# Shaping a minibinder against a heme iron utilization protein

The starting design is a 65-residue minibinder with three helices joined by loops. Its target is a heme iron utilization protein from Campylobacterales, possibly a single domain of it, and the modeled binder has no dependable position on that surface. All structures here are computed, so read every effect on binding as a prediction rather than a measurement.

Target sequence: MLKKFLDTFKSTVLSTLDENNNPFTSYAPFIKKDDKYYIYISSMAKHFKNLKKNKKVSLFFVEDETYCENIFRRKRVVLQCNSEIIPRDTKEFEQLVELFENKHGSTMKVLKSMKDFAFFEFIPFYGEAVFGFGEAYNIGGEKFDQLIERENLKGHSK

Starting binder: SDREEIERLREEIRVALAEKFGESGDEDLAGSDEGVDKFLFFLQDYEDPKALIAGMRRFLRVLRE

Here is the predicted structure of the unmutated complex.
Amino acid sequence: MLKKFLDTFKSTVLSTLDENNNPFTSYAPFIKKDDKYYIYISSMAKHFKNLKKNKKVSLFFVEDETYCENIFRRKRVVLQCNSEIIPRDTKEFEQLVELFENKHGSTMKVLKSMKDFAFFEFIPFYGEAVFGFGEAYNIGGEKFDQLIERENLKGHSK
Amino acid sequence: SDREEIERLREEIRVALAEKFGESGDEDLAGSDEGVDKFLFFLQDYEDPKALIAGMRRFLRVLRE
Repeated sequence: MLKKFLDTFKSTVLSTLDENNNPFTSYAPFIKKDDKYYIYISSMAKHFKNLKKNKKVSLFFVEDETYCENIFRRKRVVLQCNSEIIPRDTKEFEQLVELFENKHGSTMKVLKSMKDFAFFEFIPFYGEAVFGFGEAYNIGGEKFDQLIERENLKGHSK
Repeated sequence: SDREEIERLREEIRVALAEKFGESGDEDLAGSDEGVDKFLFFLQDYEDPKALIAGMRRFLRVLRE
């Protein structure tokens, strides 16, 4: 359920903290590899600068309103993450380039050479998911891929 | 204006992609409007048009090398 939902997305909405600790919302193409999430962004971008200064980031995935039958139970996932930058010219960087090319296309063949771009790795430590009426969960488990039902919401949905 | 420069650079990028990759058969690289828009999408993290212009110029240099 969680994996299937996340696999429908090519981009993520992200919230970063600016230099004054104000939230800043943006979005970027992403990939998921194991239990971690990755974006490839330019050092000229505000969210790059924000992530360099504060490693905290929130990722948000929400069902398109056009395809949603009931906006009050709109399917969504939020992940709170710590971020790390991935160095260029490493095996990890080259693996991520290949994965990004597979998901997002051949543009990566050229973009990988633009040295102002970097991969950021996002490691979740807290998550929530909603998949319908009375289907609200925390996300947990060793690989951060298990849905844990909320007792108060489960009581209401029945 | 910055808007006019962005439009000019967009056309230069389209031409450069078509010259370098136009025979590849790769729709992302062949210099179509959709292919160019995909490249620009990666650059559109910027809300500052001068930063976008600088990014587009760096991209052109990479394409022309």

Each variant is built on the baseline, the best design so far, and compared with it. Substitutions always refer to the binder.

## Around the binder's surface

The first variant, D28L/D45L, replaces two acidic loop residues with leucine. With the starting pose uncertain, neither aspartate has an identifiable partner. The predicted change in binding is essentially none. The pose stays unresolved, so contacts offer no explanation, and the starting design remains the baseline.

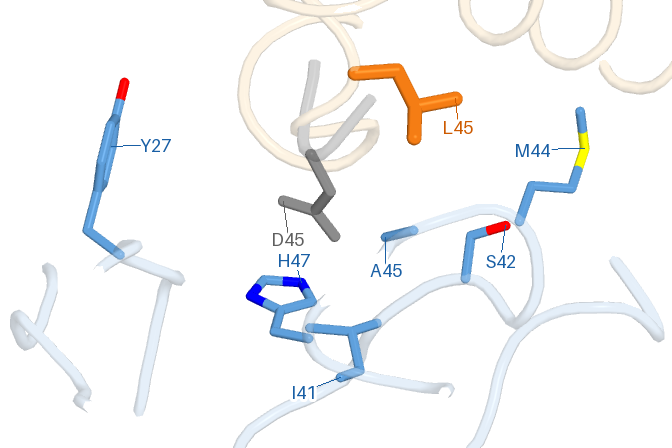
D45L near target Y27, I41, S42, M44, A45 and H47, with the old side chain gray, the new one orange and target residues blue. The close-ups each come from a single predicted structure, whose polar contacts are dashed; some don't hold up in repeat predictions, and the text doesn't count them.

R58N exchanges a long, positive side chain in helix 3, also without known partners, for a short amide. I'd call it neutral for predicted binding. The asparagine only grazes target M114 and D116, probably too lightly to matter, and is not kept.

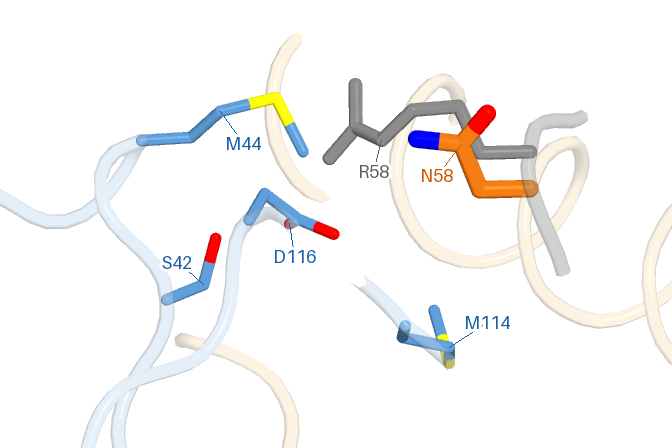
R58N with target S42, M44, M114 and D116.

K38H/R58S puts histidine in helix 2 and serine in helix 3, replacing basic residues whose contacts are undefined. The computed effect on binding is about nil. Trimming positive charge leaves the binder's placement uncertain, and the baseline stands.

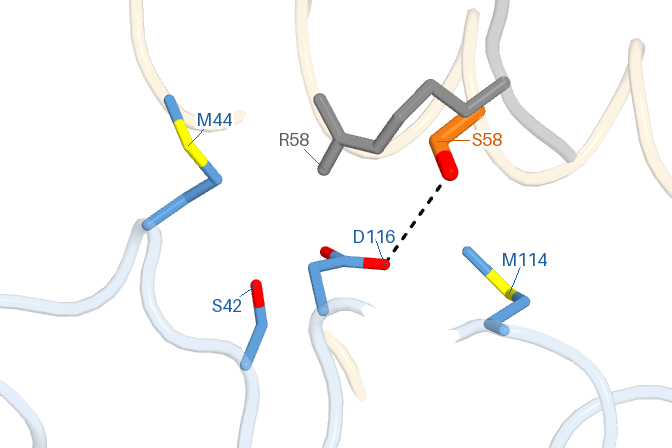
R58S with target S42, M44, M114 and D116.

E23D/G55A shortens an acidic loop residue and adds a methyl group in helix 3, again with no established contacts to lose. One would expect this variant to bind about as tightly as the baseline. Alanine generally suits helices better than glycine, but no clear pose emerges and the pair is dropped.

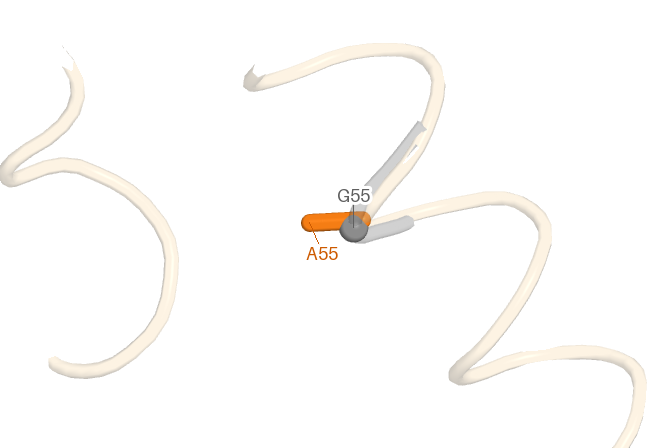
G55A, with no target residue close enough to draw.

F21Q swaps an aromatic ring in helix 1, its partners likewise unknown, for a polar amide. If the binder takes on F21Q, its engagement with the target will likely stay the same. There is still no reliable interface to interpret, and F21 stays.

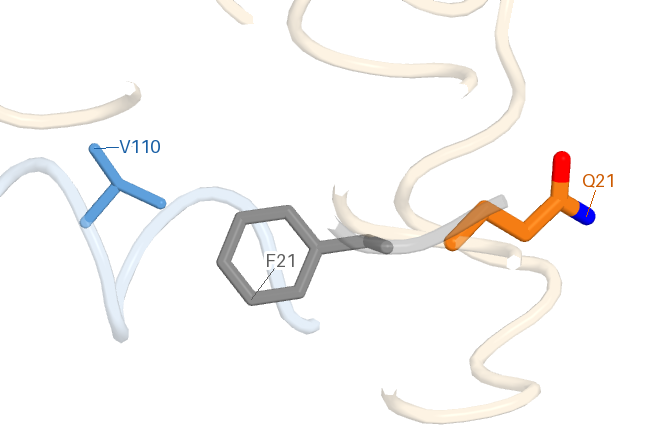
F21Q beside target V110.

## Helix 2 and the loop that follows

L43F places an aromatic ring just past helix 2, where the leucine has no assignable contacts. For L43F, predicted binding is much higher. The binder now has a defined pose, with F43 nestled against target L111, M114 and F117. A broad, nonpolar ring plausibly fills this hydrophobic patch better than leucine and anchors the surrounding loop. This variant becomes the baseline.

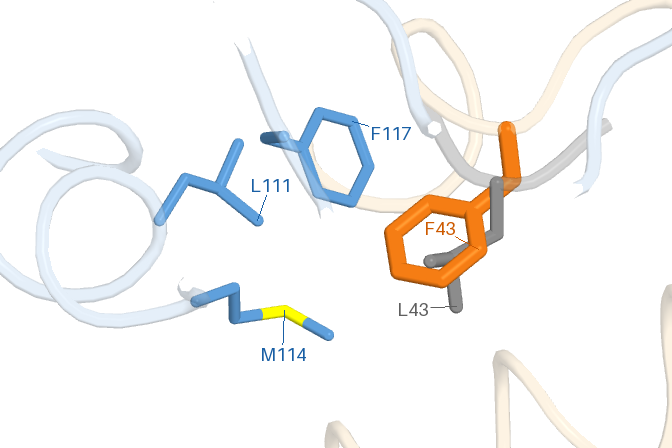
L43F with target L111, M114 and F117.

E47Q neutralizes a loop glutamate that forms a salt bridge with target K49. The predicted change in binding is a decrease. Glutamine finds no lasting partner, and binder D45 loses its contact with target S26 and its hydrogen bonds to the backbone of target Y27 and K46. Binder F42 does reach target F117, but the charge pair seems to matter more by holding the loop in place. E47 stays.

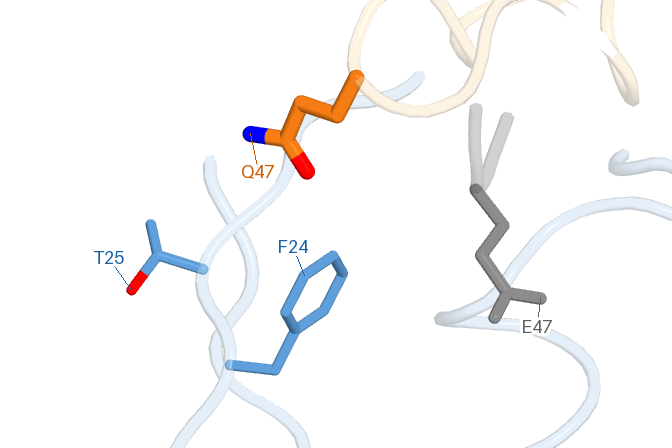
E47Q near target F24 and T25, with the old binder laid onto the new pose.

F41Y adds a hydroxyl to a helix 2 ring that rests against target K10, S11, Y27 and P29. I'd call it a loser for predicted binding. Tyrosine hydrogen bonds to the backbone of target Y27 and touches target Y27, A28 and P29, but leaves K10 and S11. Next door, binder F42 loses target Y40, H104 and M108. Accommodating the hydroxyl may shift both rings, a cost the new hydrogen bond does not repay, so F41 is retained.

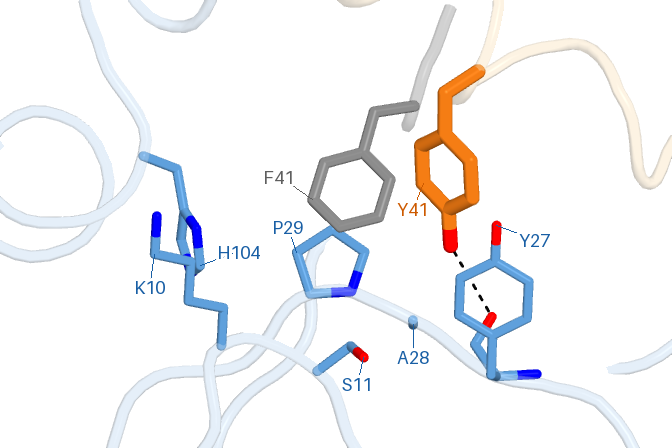
F41Y among target K10, S11, Y27, A28, P29 and H104.

Q44L replaces a loop glutamine that both lies against target Y27 and hydrogen bonds to it. The computed effect on binding is unfavorable. Leucine keeps the packing but cannot make the hydrogen bond, and binder F43 slips off target L111. The amide probably helps position this stretch of loop, and it stays.

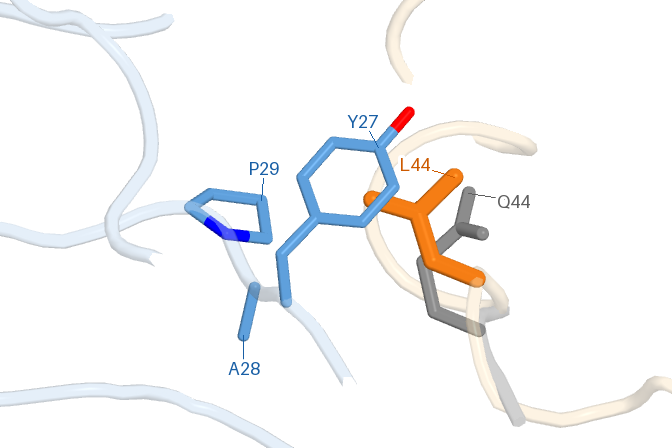
Q44L with target Y27, A28 and P29.

D28Q/F39Q changes a loop aspartate that hydrogen bonds to the backbone of target S106, and a helix 2 ring that covers target T107, V110 and L111. One would expect this variant to bind far more weakly than the baseline. Binder Q28 makes no persistent contact, while Q39 touches and hydrogen bonds to target T107 but gives up V110 and L111. Either the lost backbone bond or the lost hydrophobic cover could be responsible. Both substitutions are discarded.

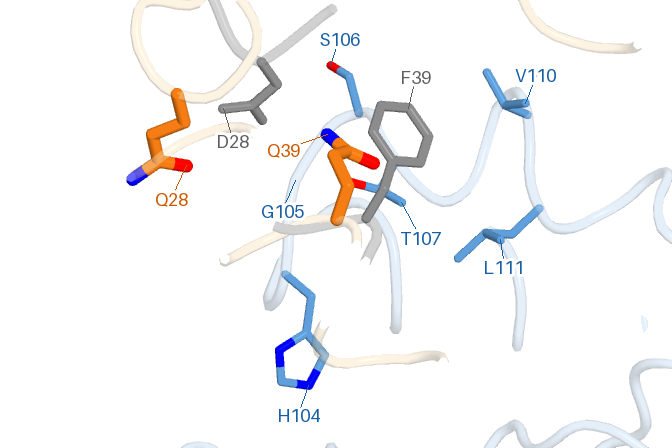
D28Q/F39Q along target H104, G105, S106, T107, V110 and L111.

F41K puts a flexible, charged chain in place of the ring spanning target K10, S11, Y27 and P29. If the binder takes on F41K, its engagement will likely be impaired. Of those partners only P29 remains, and binder D45 trades its hydrogen bonds to the target backbone for one to target H47. Lysine presumably lacks the flat surface this site rewards, and its charge may sit poorly near target K10. The baseline holds.

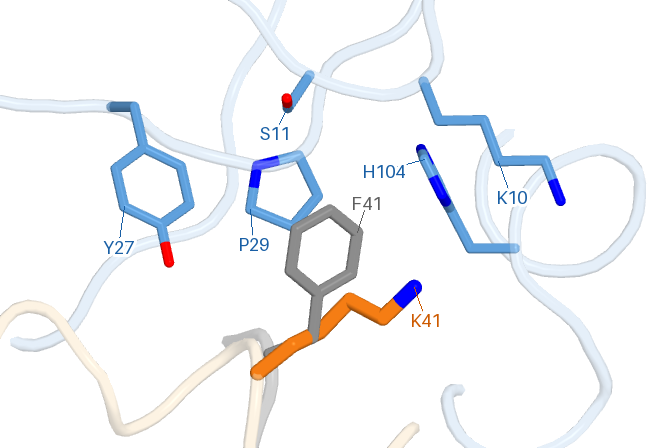
F41K with target K10, S11, Y27, P29 and H104.

F43Y adds a hydroxyl to the ring lodged against target L111, M114 and F117. For F43Y, predicted binding is lower. Tyrosine keeps target F117 and picks up target S42, but loses L111 and M114. Its polar tip may draw the ring away from the hydrophobic patch. Taken with the original leucine, this suggests the position needs to be both aromatic and nonpolar, so F43 stays.

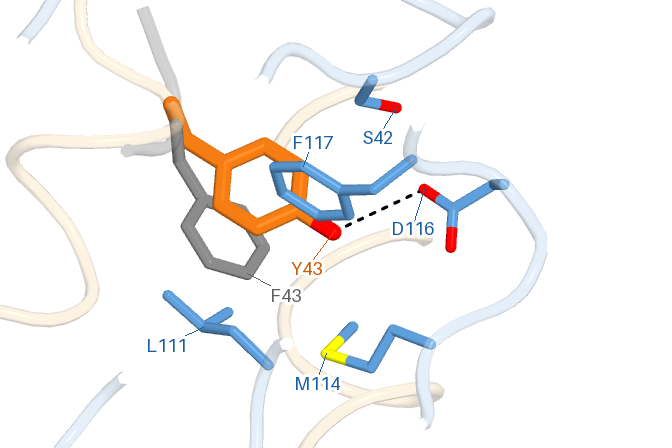
F43Y with target S42, L111, M114, D116 and F117.

F41I brings a branched hydrophobic side chain to the ring's seat on target K10, S11, Y27 and P29. The modeled change in binding is a decrease. Like lysine, isoleucine reaches only target P29, and it is not kept. Hydrophobicity alone appears insufficient: tyrosine, lysine and isoleucine all lose target K10 and S11, which points to phenylalanine's particular shape and placement.

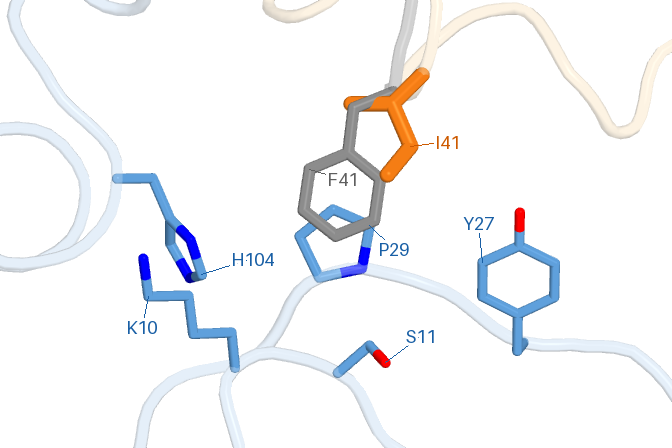
F41I with target K10, S11, Y27, P29 and H104.

K38R preserves the charge of a helix 2 lysine that only brushes target T107. I'd call it a heavy loser for predicted binding. Arginine hydrogen bonds to the backbone of target H104, but binder F41, F42 and D45 lose contact with target S11, Y40 and S26, respectively. The bulkier head group may nudge the helix out of its seat, so even a conservative swap at the rim can be costly. K38 remains.

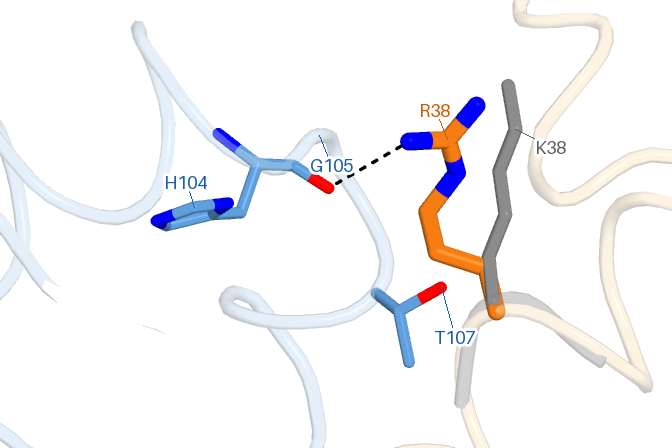
K38R beside target H104, G105 and T107.

Q44S shortens the glutamine that leans on and hydrogen bonds to target Y27. The predicted effect on binding is unfavorable. Serine has no stable contact, and binder F43 and F59 both lose target L111. Leucine offers bulk without polarity and serine polarity without reach, so glutamine, which stays, seems to suit Y27 by supplying both.

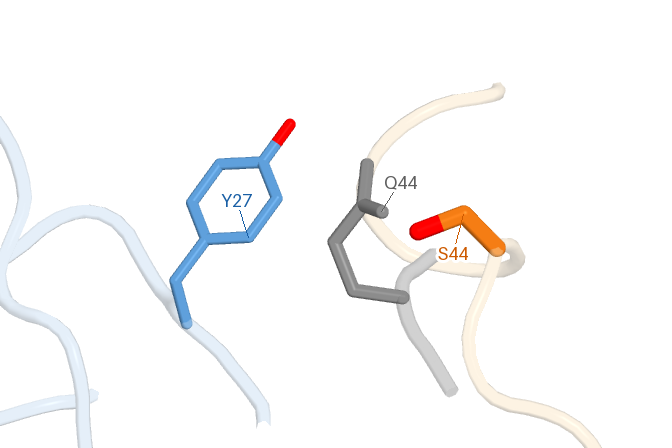
Q44S beside target Y27.

F39Y adds a hydroxyl to the ring lying across target T107, V110 and L111. One would expect it to bind much more weakly than the baseline. Tyrosine keeps the same partners, so its own contacts do not explain the drop. Elsewhere, binder F41 loses target S11, and binder F42 loses target Y40 and H104. The hydroxyl may be costly to bury or may displace the helix. Either fits a preference for nonpolar F39, which is retained.

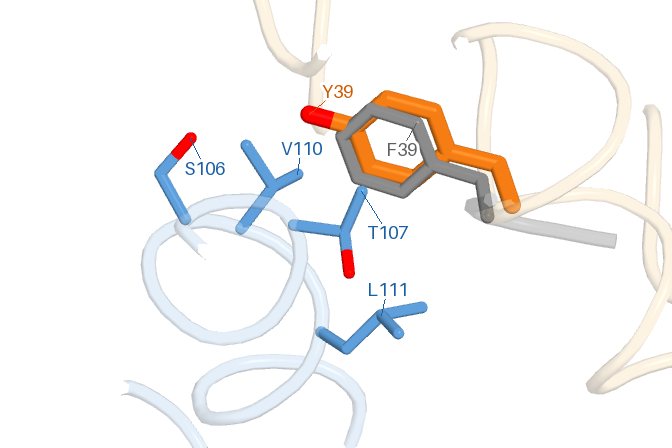
F39Y with target S106, T107, V110 and L111.

Y46I replaces a loop tyrosine that sits against target S42 and M44 and hydrogen bonds to that serine. If the binder takes on Y46I, its engagement will likely be preserved. Isoleucine touches the same residues without the hydrogen bond, while neighboring loop contacts reshuffle. Packing may matter more here than the hydroxyl, but with no clear gain, the baseline keeps Y46.

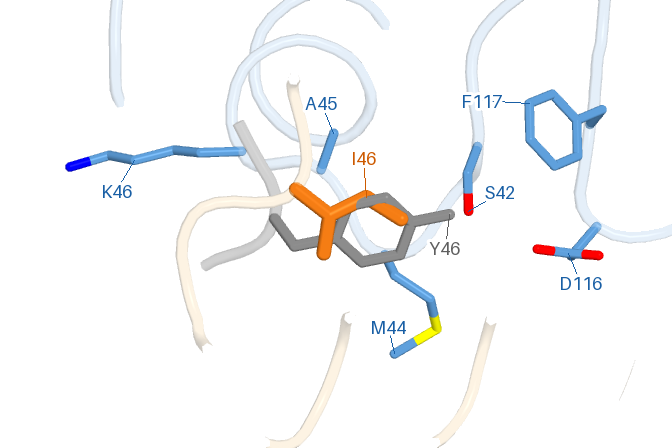
Y46I with target S42, M44, A45, K46, D116 and F117.

F42Y adds a hydroxyl to the helix 2 ring surrounded by target P29, Y40, F100, H104, M108 and L111. For F42Y, predicted binding is higher, and it joins L43F in the baseline. Tyrosine keeps those partners except H104 and shows no new hydrogen bond. In this model, binder Q44 also loses its hydrogen bond to target Y27, and binder F59 leaves target V110. The pocket apparently accommodates a polar tip, but the contacts do not explain the gain.

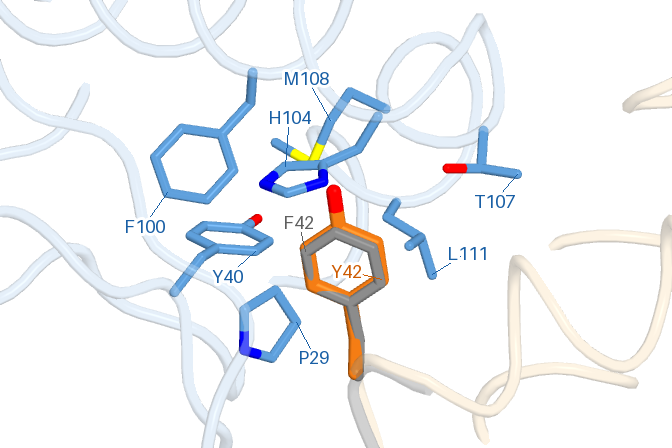
F42Y among target P29, Y40, F100, H104, T107, M108 and L111.

## Where helix 3 meets the target

P49D/F59L changes two helix 3 residues: a proline with no regular target contact, and a phenylalanine resting on target L111 and M114. The predicted change in binding is an increase, and both are carried forward. Binder D49 still has no steady partner, L59 keeps target M114, and binder L63 now meets target V110, although binder D45 loses its bond to the backbone of target Y27. The smaller leucine may let the helix settle differently, and aspartate is often favorable near a helix's start. Neither substitution is tested alone, so neither can take the credit.

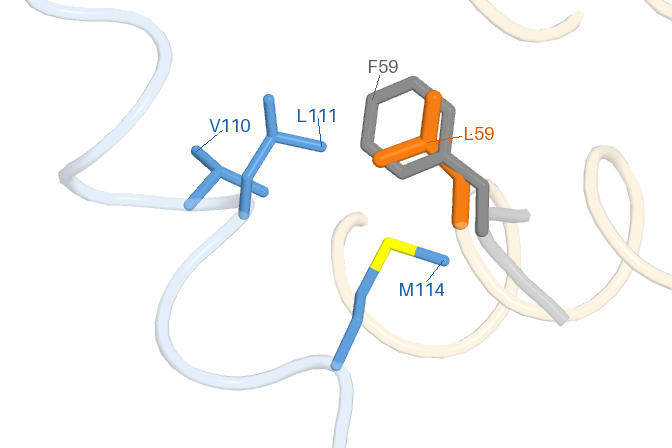
F59L with target V110, L111 and M114.

## The interface as a whole

The best design is F42Y/L43F/P49D/F59L. It is predicted to bind far better than the start, and its interface is modeled with confidence.

Final binder: SDREEIERLREEIRVALAEKFGESGDEDLAGSDEGVDKFLFYFQDYEDDKALIAGMRRLLRVLRE

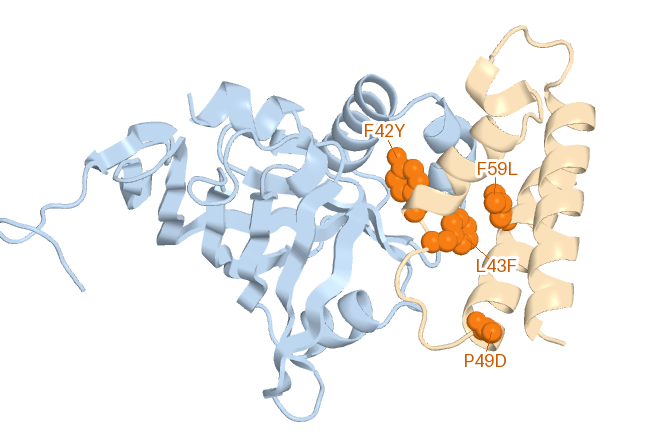
The final complex, with the target pale blue, the binder pale orange and side chains that differ from the start as orange spheres.

The predictions favor an aromatic cluster around the end of binder helix 2. Phenylalanine is preferred at binder position 43 against target L111, M114 and F117, at position 39 against target T107, V110 and L111, and at position 41 against target K10, S11, Y27 and P29. Position 42 does better with tyrosine, which in the final model lies among target P29, Y40, F100, M108, L111 and F117. Binder F21 and L63 extend the hydrophobic contact to target V110, and binder L59 to target M114.

Around that core, the models favor polar side chains with the reach or charge to meet a specific partner. Binder Q44 hydrogen bonds to target Y27 in the final complex, and binder E47 pairs with target K49. Binder D26 and D28 also bond to target S106, binder D45 to the backbone of target K46, and binder R58 to target D116, though their individual worth in this pose is untested. Binder position 46 accepts either tyrosine or isoleucine.

The predictions argue against tyrosine at binder positions 39, 41 and 43, lysine or isoleucine at 41, arginine at 38, and removing the amide at 44 or the charge at 47. Against this target, they favor keeping the aromatic cluster seated over gaining a hydrogen bond that disturbs it.